# Side-chain swaps in a minibinder against a YbhB/YbcL family protein

The site on this bacterial YbhB/YbcL family Raf kinase inhibitor-like protein posed a problem of mixed chemistry. Its strands displayed aromatic side chains, with arginines nearby and acidic residues in the adjoining loops. A binder had to cover the nonpolar surface without stranding the polar groups around it. All structures and outcomes described here were computed predictions, and none was measured at the bench.

Target sequence: MRLSPAKTLRITTAAFASHGAIPRRHAQEGENLSPELSWSGLPESTKQLALIVYDPDAPGTDPFVHWVAYGISPDATGLAEGETAPVEGLNSADAIGYAGPKPPPGHGPHHYFFWLFALDTALDLPSGLSREELGKAIDGHIIEQERLIGTFETPKG

Starting binder, 65 residues: MSLEEYVKEIAQYALDSAAAQGMEITEEQLEELYSKMLEWAKEGKTQIEVIEFGEEIIIEWFKQQ

Modelled complex:
């Protein structure tokens, strides 16, 4: 059963195929650079974008948050590789900005969701918000959302 | 739209997580997922919180197999 028709928002990358392996350069063990991201199909009422990158497969009770990015202009069509977002929050490594994949060795591939939100208002939010704080701030303002999924695996070592 | 329709719409994100991990749920599990997510939506949890709760429910089901 499909709850609603497909939305117009799309998010893609040149760095890996959908559900494909994320190159090592974007992982903590490599260069730890955020991958290039591109998006299109923003609803015309969009005033701002936000992006959350997380791993729901992480061990423990909560997903591991790799990137909290917000304050993104509706005129933007993406973020370049390694580009700092206009405003960034805390990742689960207790740092501001992007932290690449680092799944436990031998656990097999983990899934990394690049979760893009189109917002109906331009929020003036401080840097350093947690995912939870950003989620509360944008709740009720999300017009459309879409996810890009990649994988990464750390071999036994 | 009704809260039930809203929950079914956003549950798709939790179902996408399950699909990415090869987790296939039954019709009975789908009905239970909707019911549990609806409880959280009625408590005023944010959309992101309700989706994450749905993901956790599915993951826990597969850990118990």
């Amino acid at each position: 059963m499909r709850l609603s028709p497909a939305k117009t928002l799309r998010i893609t990358t040149a760095a890996f195929a959908s559900h494909g392996a994320i190159p090592r350069r974007h992982a903590q063990e490599g260069e730890n650079l955020s991958p290039e991201l591109s998006w299109s199909g923003l609803p015309e009422s969009t005033k701002q974008l936000a992006l959350i990158v997380y791993d729901p497969d992480a061990p423990g009770t909560d997903p591991f948050v790799h990137w909290v990015a917000y304050g993104i202009s509706p005129d933007a069509t993406g973020l370049a590789e390694g580009e700092t977002a206009p405003v960034e929050g805390l990742n689960s490594a207790d740092a501001i900005g992007y932290a690449g994949p680092k799944p436990p060795p031998g656990h097999g591939p983990h899934h990394y969701f690049f979760w893009l939100f189109a917002l109906d208002t331009a929020l003036d939010l401080p840097s350093g918000l947690s995912r939870e704080e950003l989620g509360k701030a944008i709740d009720g303002h999300i017009i459309e959302q879409e996810r890009l999924i990649g994988t990464f695996e750390t071999p036994k070592g | 739209m009704s809260l039930e329709e809203y929950v079914k719409e956003i549950a798709q994100y939790a179902l996408d997580s399950a699909a990415a991990q090869g987790m296939e749920i039954t019709e009975e599990q789908l009905e239970e997922l909707y019911s549990k997510m609806l409880e959280w939506a009625k408590e005023g949890k944010t959309q992101i919180e309700v989706i994450e709760f749905g993901e956790e429910i599915i993951i826990e089901w597969f850990k118990q197999q």

The binder faced the site with helix 1, helix 3 and the loop before helix 3. Each variant was made from the best design so far, called the template, and compared with it.

## E5D + Y13Q + E55I

In helix 1, binder E5 had no steady partner, while Y13 lay against target Q145 and made backbone-mediated hydrogen bonds with Q145 and R147. In helix 3, binder E55 hydrogen-bonded to target Y54 and formed a salt bridge with R147. With the three swaps, the modelled interface deteriorated. The variant could not be placed reliably, plausibly because two polar anchors had been altered at once.

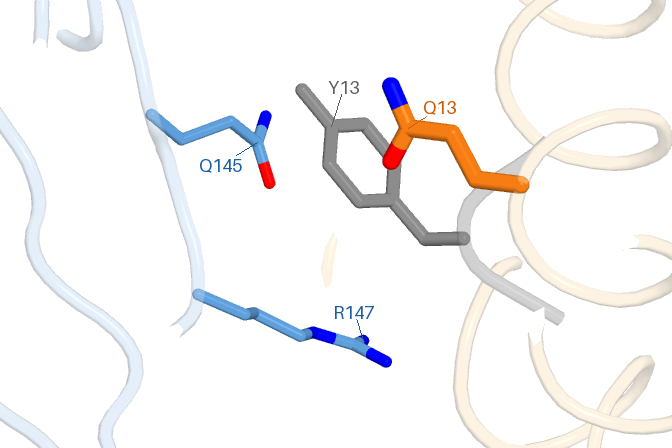
Y13Q laid onto the template's pose near target Q145 and R147, with the old side chain gray, the new one orange and target residues blue. Only one of the repeated predictions is pictured each time, with dashes for its possible hydrogen bonds; a bond that most other predictions lack is treated as absent in the text.

## T46Y + E55M + E56N

Binder loop residue T46 rested against target K136 and D139, binder E55 engaged target Y54 and R147, and its helix 3 neighbour E56 grazed target T61. The modelled interface deteriorated, and no dependable pose emerged. Methionine could not have kept the salt bridge, although that effect was not separable from the other swaps.

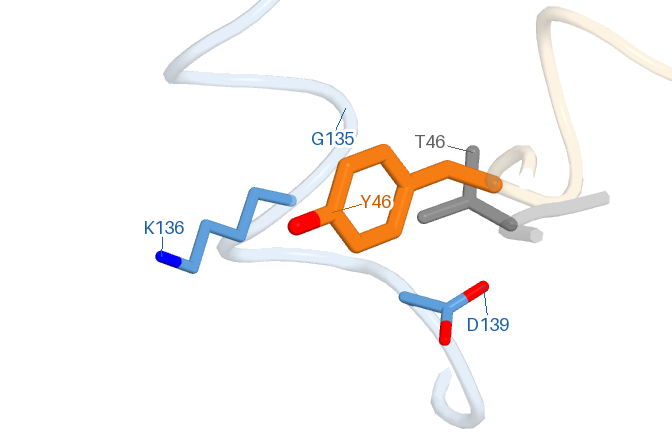
T46Y beside target G135, K136 and D139.

## K8M

Binder K8, in helix 1, made no lasting contact with the target. Exchanging it for methionine caused the modelled interface to deteriorate and left the binder's placement uncertain. The contacts did not explain this result.

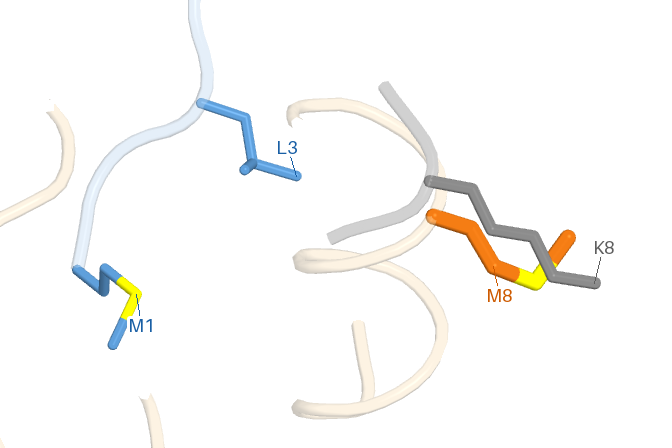
K8M with target M1 and L3.

## E56R

This swap reversed the charge of binder E56, which only brushed target T61. The modelled interface improved greatly, and the variant became the template. Binder R56 lay along target T61 and hydrogen-bonded to the backbone of T61 and D62, while binder E9 lost contact with target L3. Arginine probably suited this acidic loop because it could reach backbone carbonyls and donate hydrogen bonds to them, which a glutamate side chain could not do.

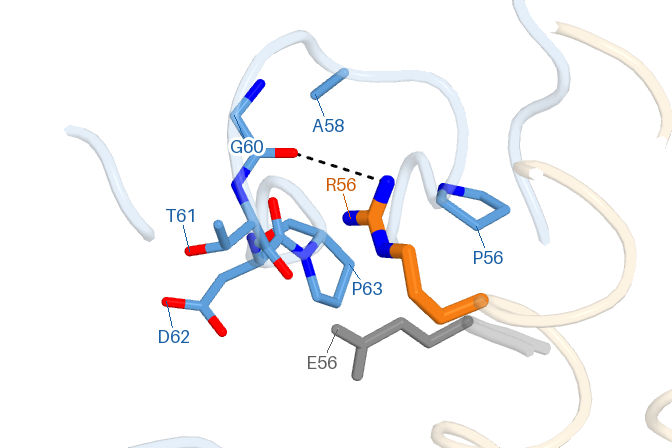
E56R beside target loop residues including G60, T61, D62 and P63.

## A20S + R56E + I59E

Binder A20, in helix 1, touched target H111 and made a backbone hydrogen bond to it. In helix 3, R56 held the target's T61 loop and I59 met the target's P56. A large deterioration of the modelled interface followed, with no trustworthy pose. Returning to glutamate undid the earlier favorable swap and likely contributed, and a second new carboxylate near the acidic loop may have added repulsion.

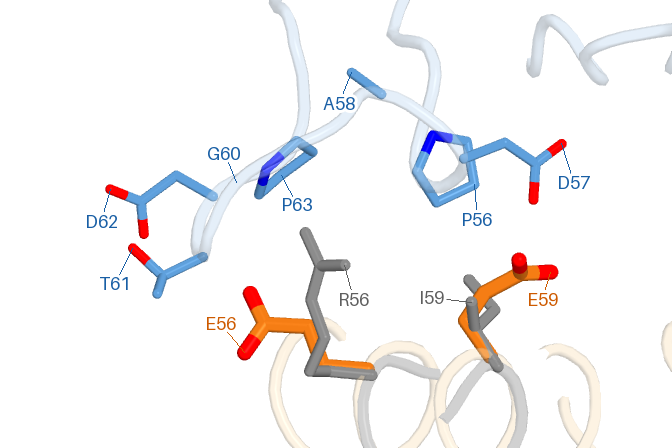
R56E and I59E laid onto the template's pose, near target residues including P56, D57, T61 and D62.

## E9D + Q47Y + R56S

Binder E9, in helix 1, skimmed target S4. Binder Q47, in helix 3, hydrogen-bonded to target Q145 and, through its own backbone, to D139, while binder R56 engaged the target loop. The modelled interface deteriorated sharply. No clear placement was obtained, but serine was presumably too short to reach the loop, and tyrosine may have fitted poorly in place of glutamine.

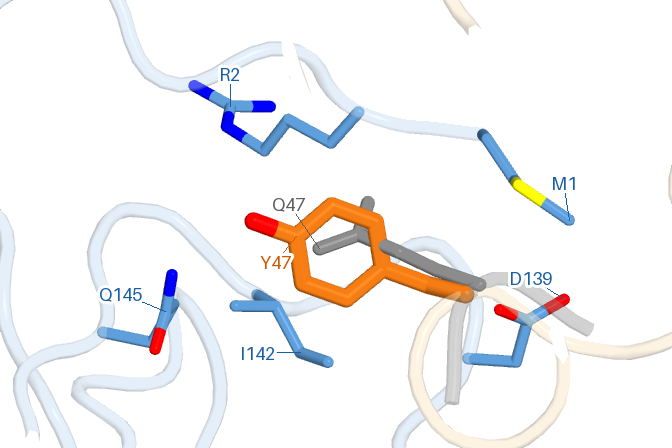
Q47Y with target residues including D139, I142 and Q145.

## Q47F + I48Y + E49D

Of these consecutive helix 3 residues, Q47 bonded to target D139 and Q145, I48 nestled among target W115, F117 and I138, and E49 had no regular partner. Here the modelled interface deteriorated severely, leaving the pose unresolved. Two adjacent aromatic rings may have crowded the site, and the phenylalanine side chain could not hydrogen-bond to target Q145.

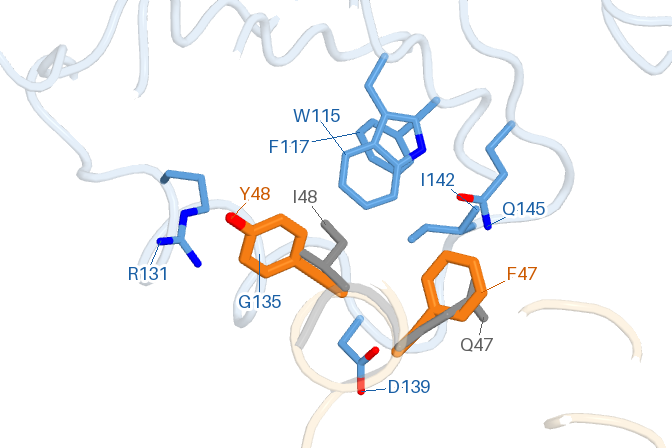
I48Y and Q47F laid onto the template's pose, near target residues including W115, F117, D139 and Q145.

## E55T + R56I + I59V

Binder E55 engaged target Y54 and R147, binder R56 bonded to the backbone of target T61 and D62, and binder I59 touched target P56. Shortening all three made the modelled interface deteriorate markedly. Binder T55 and V59 lay against target P56, binder I56 met target P63, and binder E52 gained contact with target Y54. This packing apparently did not make up for the lost salt bridge and hydrogen bonds.

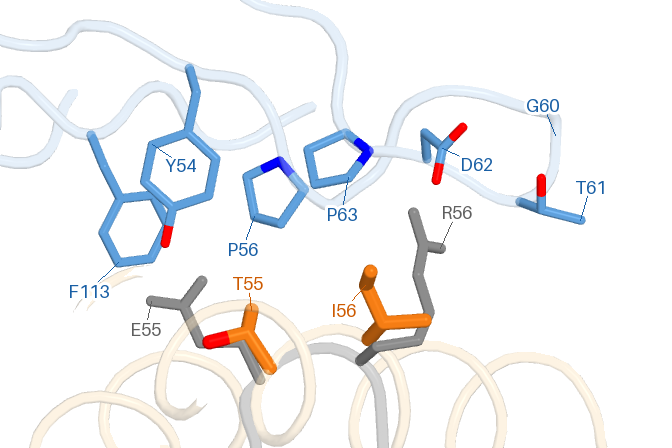
E55T and R56I with target residues including Y54, P56, T61 and P63.

## E55Y

Binder E55, the partner of target Y54 and R147, was next swapped alone. The modelled interface deteriorated greatly. The tyrosine contacted target P56 and hydrogen-bonded to D57 instead. Elsewhere, binder Q47 traded its bond to target Q145 for contact with I142, and binder E52 left target W115. The likely reason was that only a carboxylate could both accept a hydrogen bond from target Y54 and balance the charge of R147.

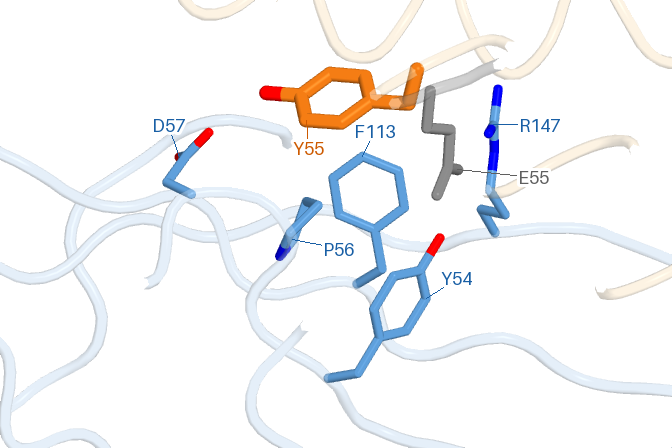
E55Y with target Y54, P56, D57, F113 and R147.

## E9D + D16T + E52S

In helix 1, E9 made glancing contact with target S4, as D16 did with target F113 and R147. Binder E52, in helix 3, lay across target W115 and R131 and formed a salt bridge with the latter. In this variant the modelled interface deteriorated. Binder D9 and T16 had no steady partners, and S52 scarcely reached target W115 and R131. Position 52 lost the most substantial contacts and was the likeliest cause, though it was not tested alone.

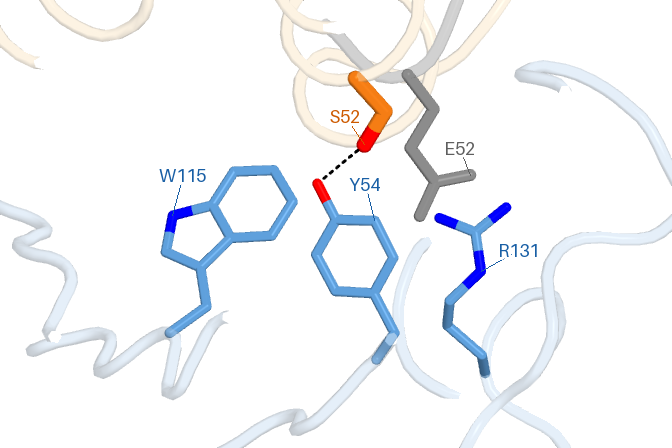
E52S with target Y54, W115 and R131.

## D16E + Q21K + T46P

In helix 1, D16 only just reached target F113 and R147, and Q21 leaned on target H111. Binder T46 sat against target K136 and D139. Together the swaps improved the modelled interface greatly, and all three joined R56 in the new template.

Binder E16 formed a salt bridge with target R147, despite lying near the like charge of E146, and binder K21 formed another with target D57. Binder P46 kept the threonine's contacts, while E55 stopped packing against target Y54 but retained its hydrogen bond. Longer reach at 16 and positive charge at 21 probably allowed the new ion pairs, and proline may have stiffened the entry to helix 3. No single swap could be credited.

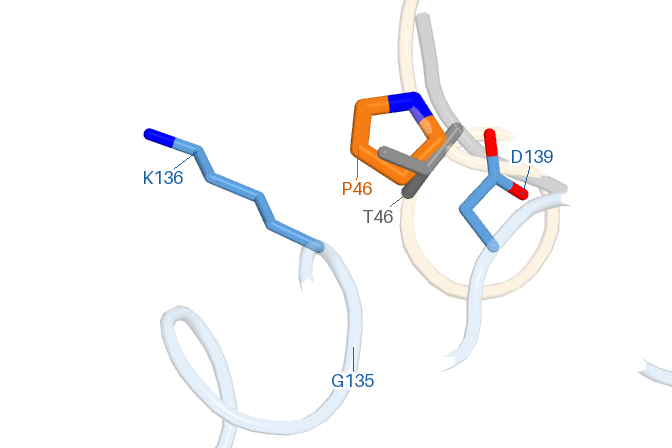
T46P beside target G135, K136 and D139.

## I48T

Binder I48, set among target W115, F117 and I138, was exchanged for the smaller, more polar threonine. The modelled interface was essentially unchanged, and the template kept isoleucine. The threonine still touched target W115 and F117, with G135 replacing I138, and binder E55 again packed against target Y54. A similar β-branched shape seemed enough to preserve the fit.

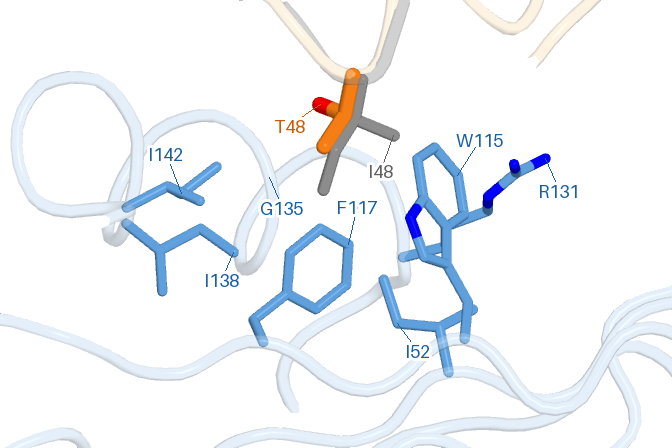
I48T among target residues including W115, F117, G135 and I138.

## E52I + E55R + R56K

Binder E52 and E55 formed salt bridges with target R131 and R147, respectively, and binder R56 now bonded to the backbone of target P56 and T61. On swapping all three, the modelled interface deteriorated.

Binder I52 contacted target Y54, P63, W115 and R131. Binder R55 bonded to target Y54 and lay over F113 and W115, and binder K56 bonded to the backbone of target G60. Binder E49 took over the pairing with target R131, but binder Y13 lost its hydrogen bonds to target Q145 and R147. The broader packing probably failed to offset those losses and the charge reversal near target R147.

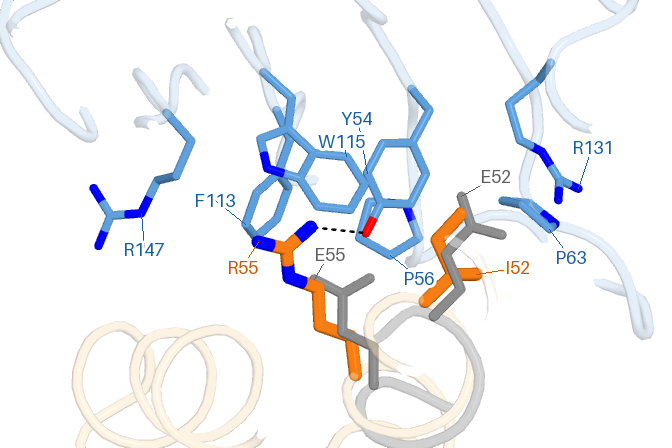
E52I and E55R with target residues including Y54, W115, R131 and R147.

## Y13L + E16L + K21L

Three helix 1 residues became leucine: Y13, which hydrogen-bonded with target K7, Q145 and R147, and E16 and K21, which paired with target R147 and D57. The modelled interface deteriorated steeply. Binder L13 touched target P5 and Q145, binder L21 touched target H111, and binder L16 found no steady partner. Binder A20 lost its hold on target H111, while the binder's N-terminal end gained contacts with target M1 and L3. This face of the helix appeared to depend on polar bonds that leucine could not supply.

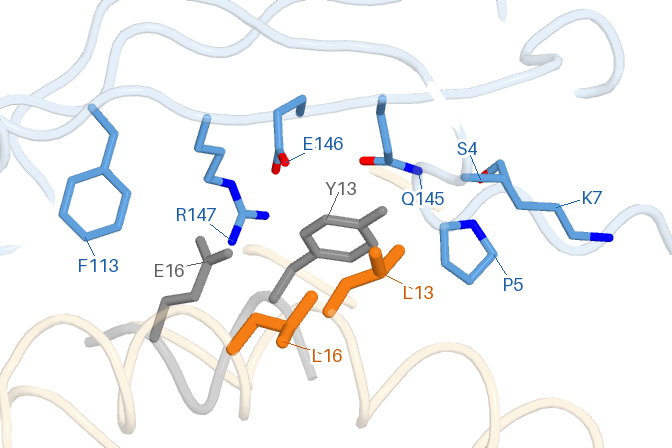
Y13L and E16L with target residues including P5, K7, Q145 and R147.

## I51L

Binder I51, in helix 3, pressed against target W115 and was replaced by its isomer. The result was a large deterioration of the modelled interface. The leucine still contacted target W115, but binder I48 lost target I138, binder E52 no longer packed against target R131, and binder E16 was no longer close to target E146. The different branching may have shifted how the helix was seated, although these changes only partly explained the size of the effect.

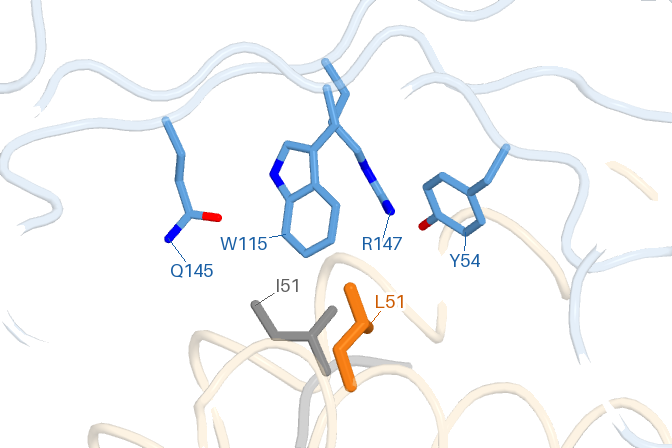
I51L with target Y54, W115, Q145 and R147.

## E9N

Binder E9, in marginal contact with target S4, was swapped for a neutral amide. The modelled interface stayed about the same, and the swap was not carried forward. Binder N9 made no steady contact, and binder E55 picked up one with target P56. Position 9 was probably too peripheral to matter much.

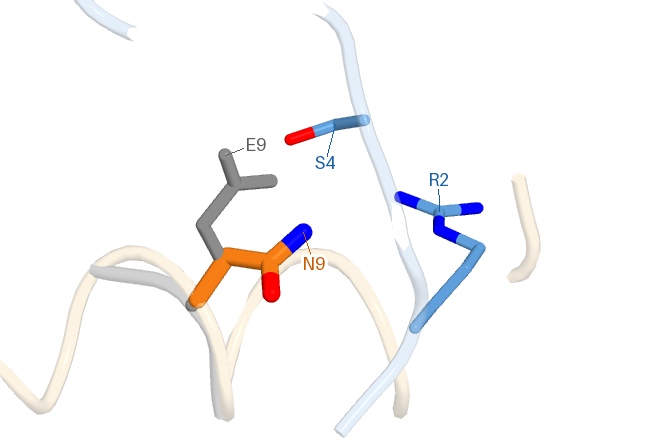
E9N with target R2 and S4.

## The final design: D16E + Q21K + T46P + E56R

The best design overall carried these four swaps. Its interface was confidently predicted and greatly improved over that of the starting binder.

Final sequence: MSLEEYVKEIAQYALESAAAKGMEITEEQLEELYSKMLEWAKEGKPQIEVIEFGERIIIEWFKQQ

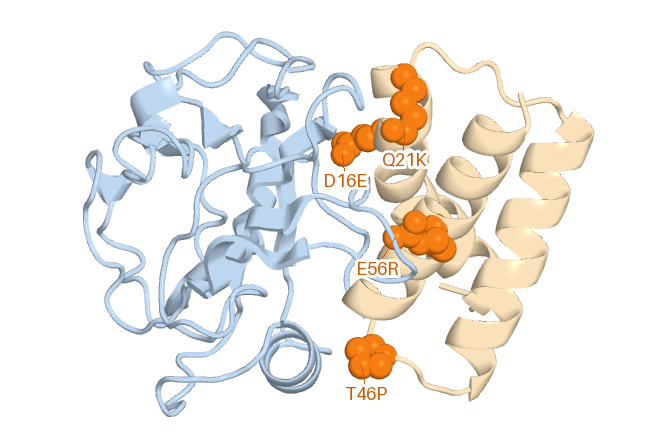
The whole final complex, with the target pale blue, the binder pale orange and the side chains that differ from the start as orange spheres.

The predictions favored a compact nonpolar center surrounded by matched polar groups. On binder helix 3, I48 and I51 covered the patch around target W115. Threonine was tolerated at 48, whereas even leucine was disfavored at 51. Glutamates at 52 and 55 paired with target R131 and R147, with the clearer evidence for 55, and arginine at 56 donated hydrogen bonds to the target's T61 loop. Binder Q47 and I59 added a hydrogen bond to target Q145 and contact with target P56, respectively.

Elsewhere the evidence came from combined swaps. It favored tyrosine at 13 against the target's Q145 strand, glutamate at 16 for target R147, alanine at 20 beside target H111, lysine at 21 for target D57, and proline in the loop at 46. The predictions argued against aromatic bulk at 47 and 48, removal of the carboxylate at 55, short or acidic side chains at 56, and trading the polar contacts of helix 1 for hydrophobic ones.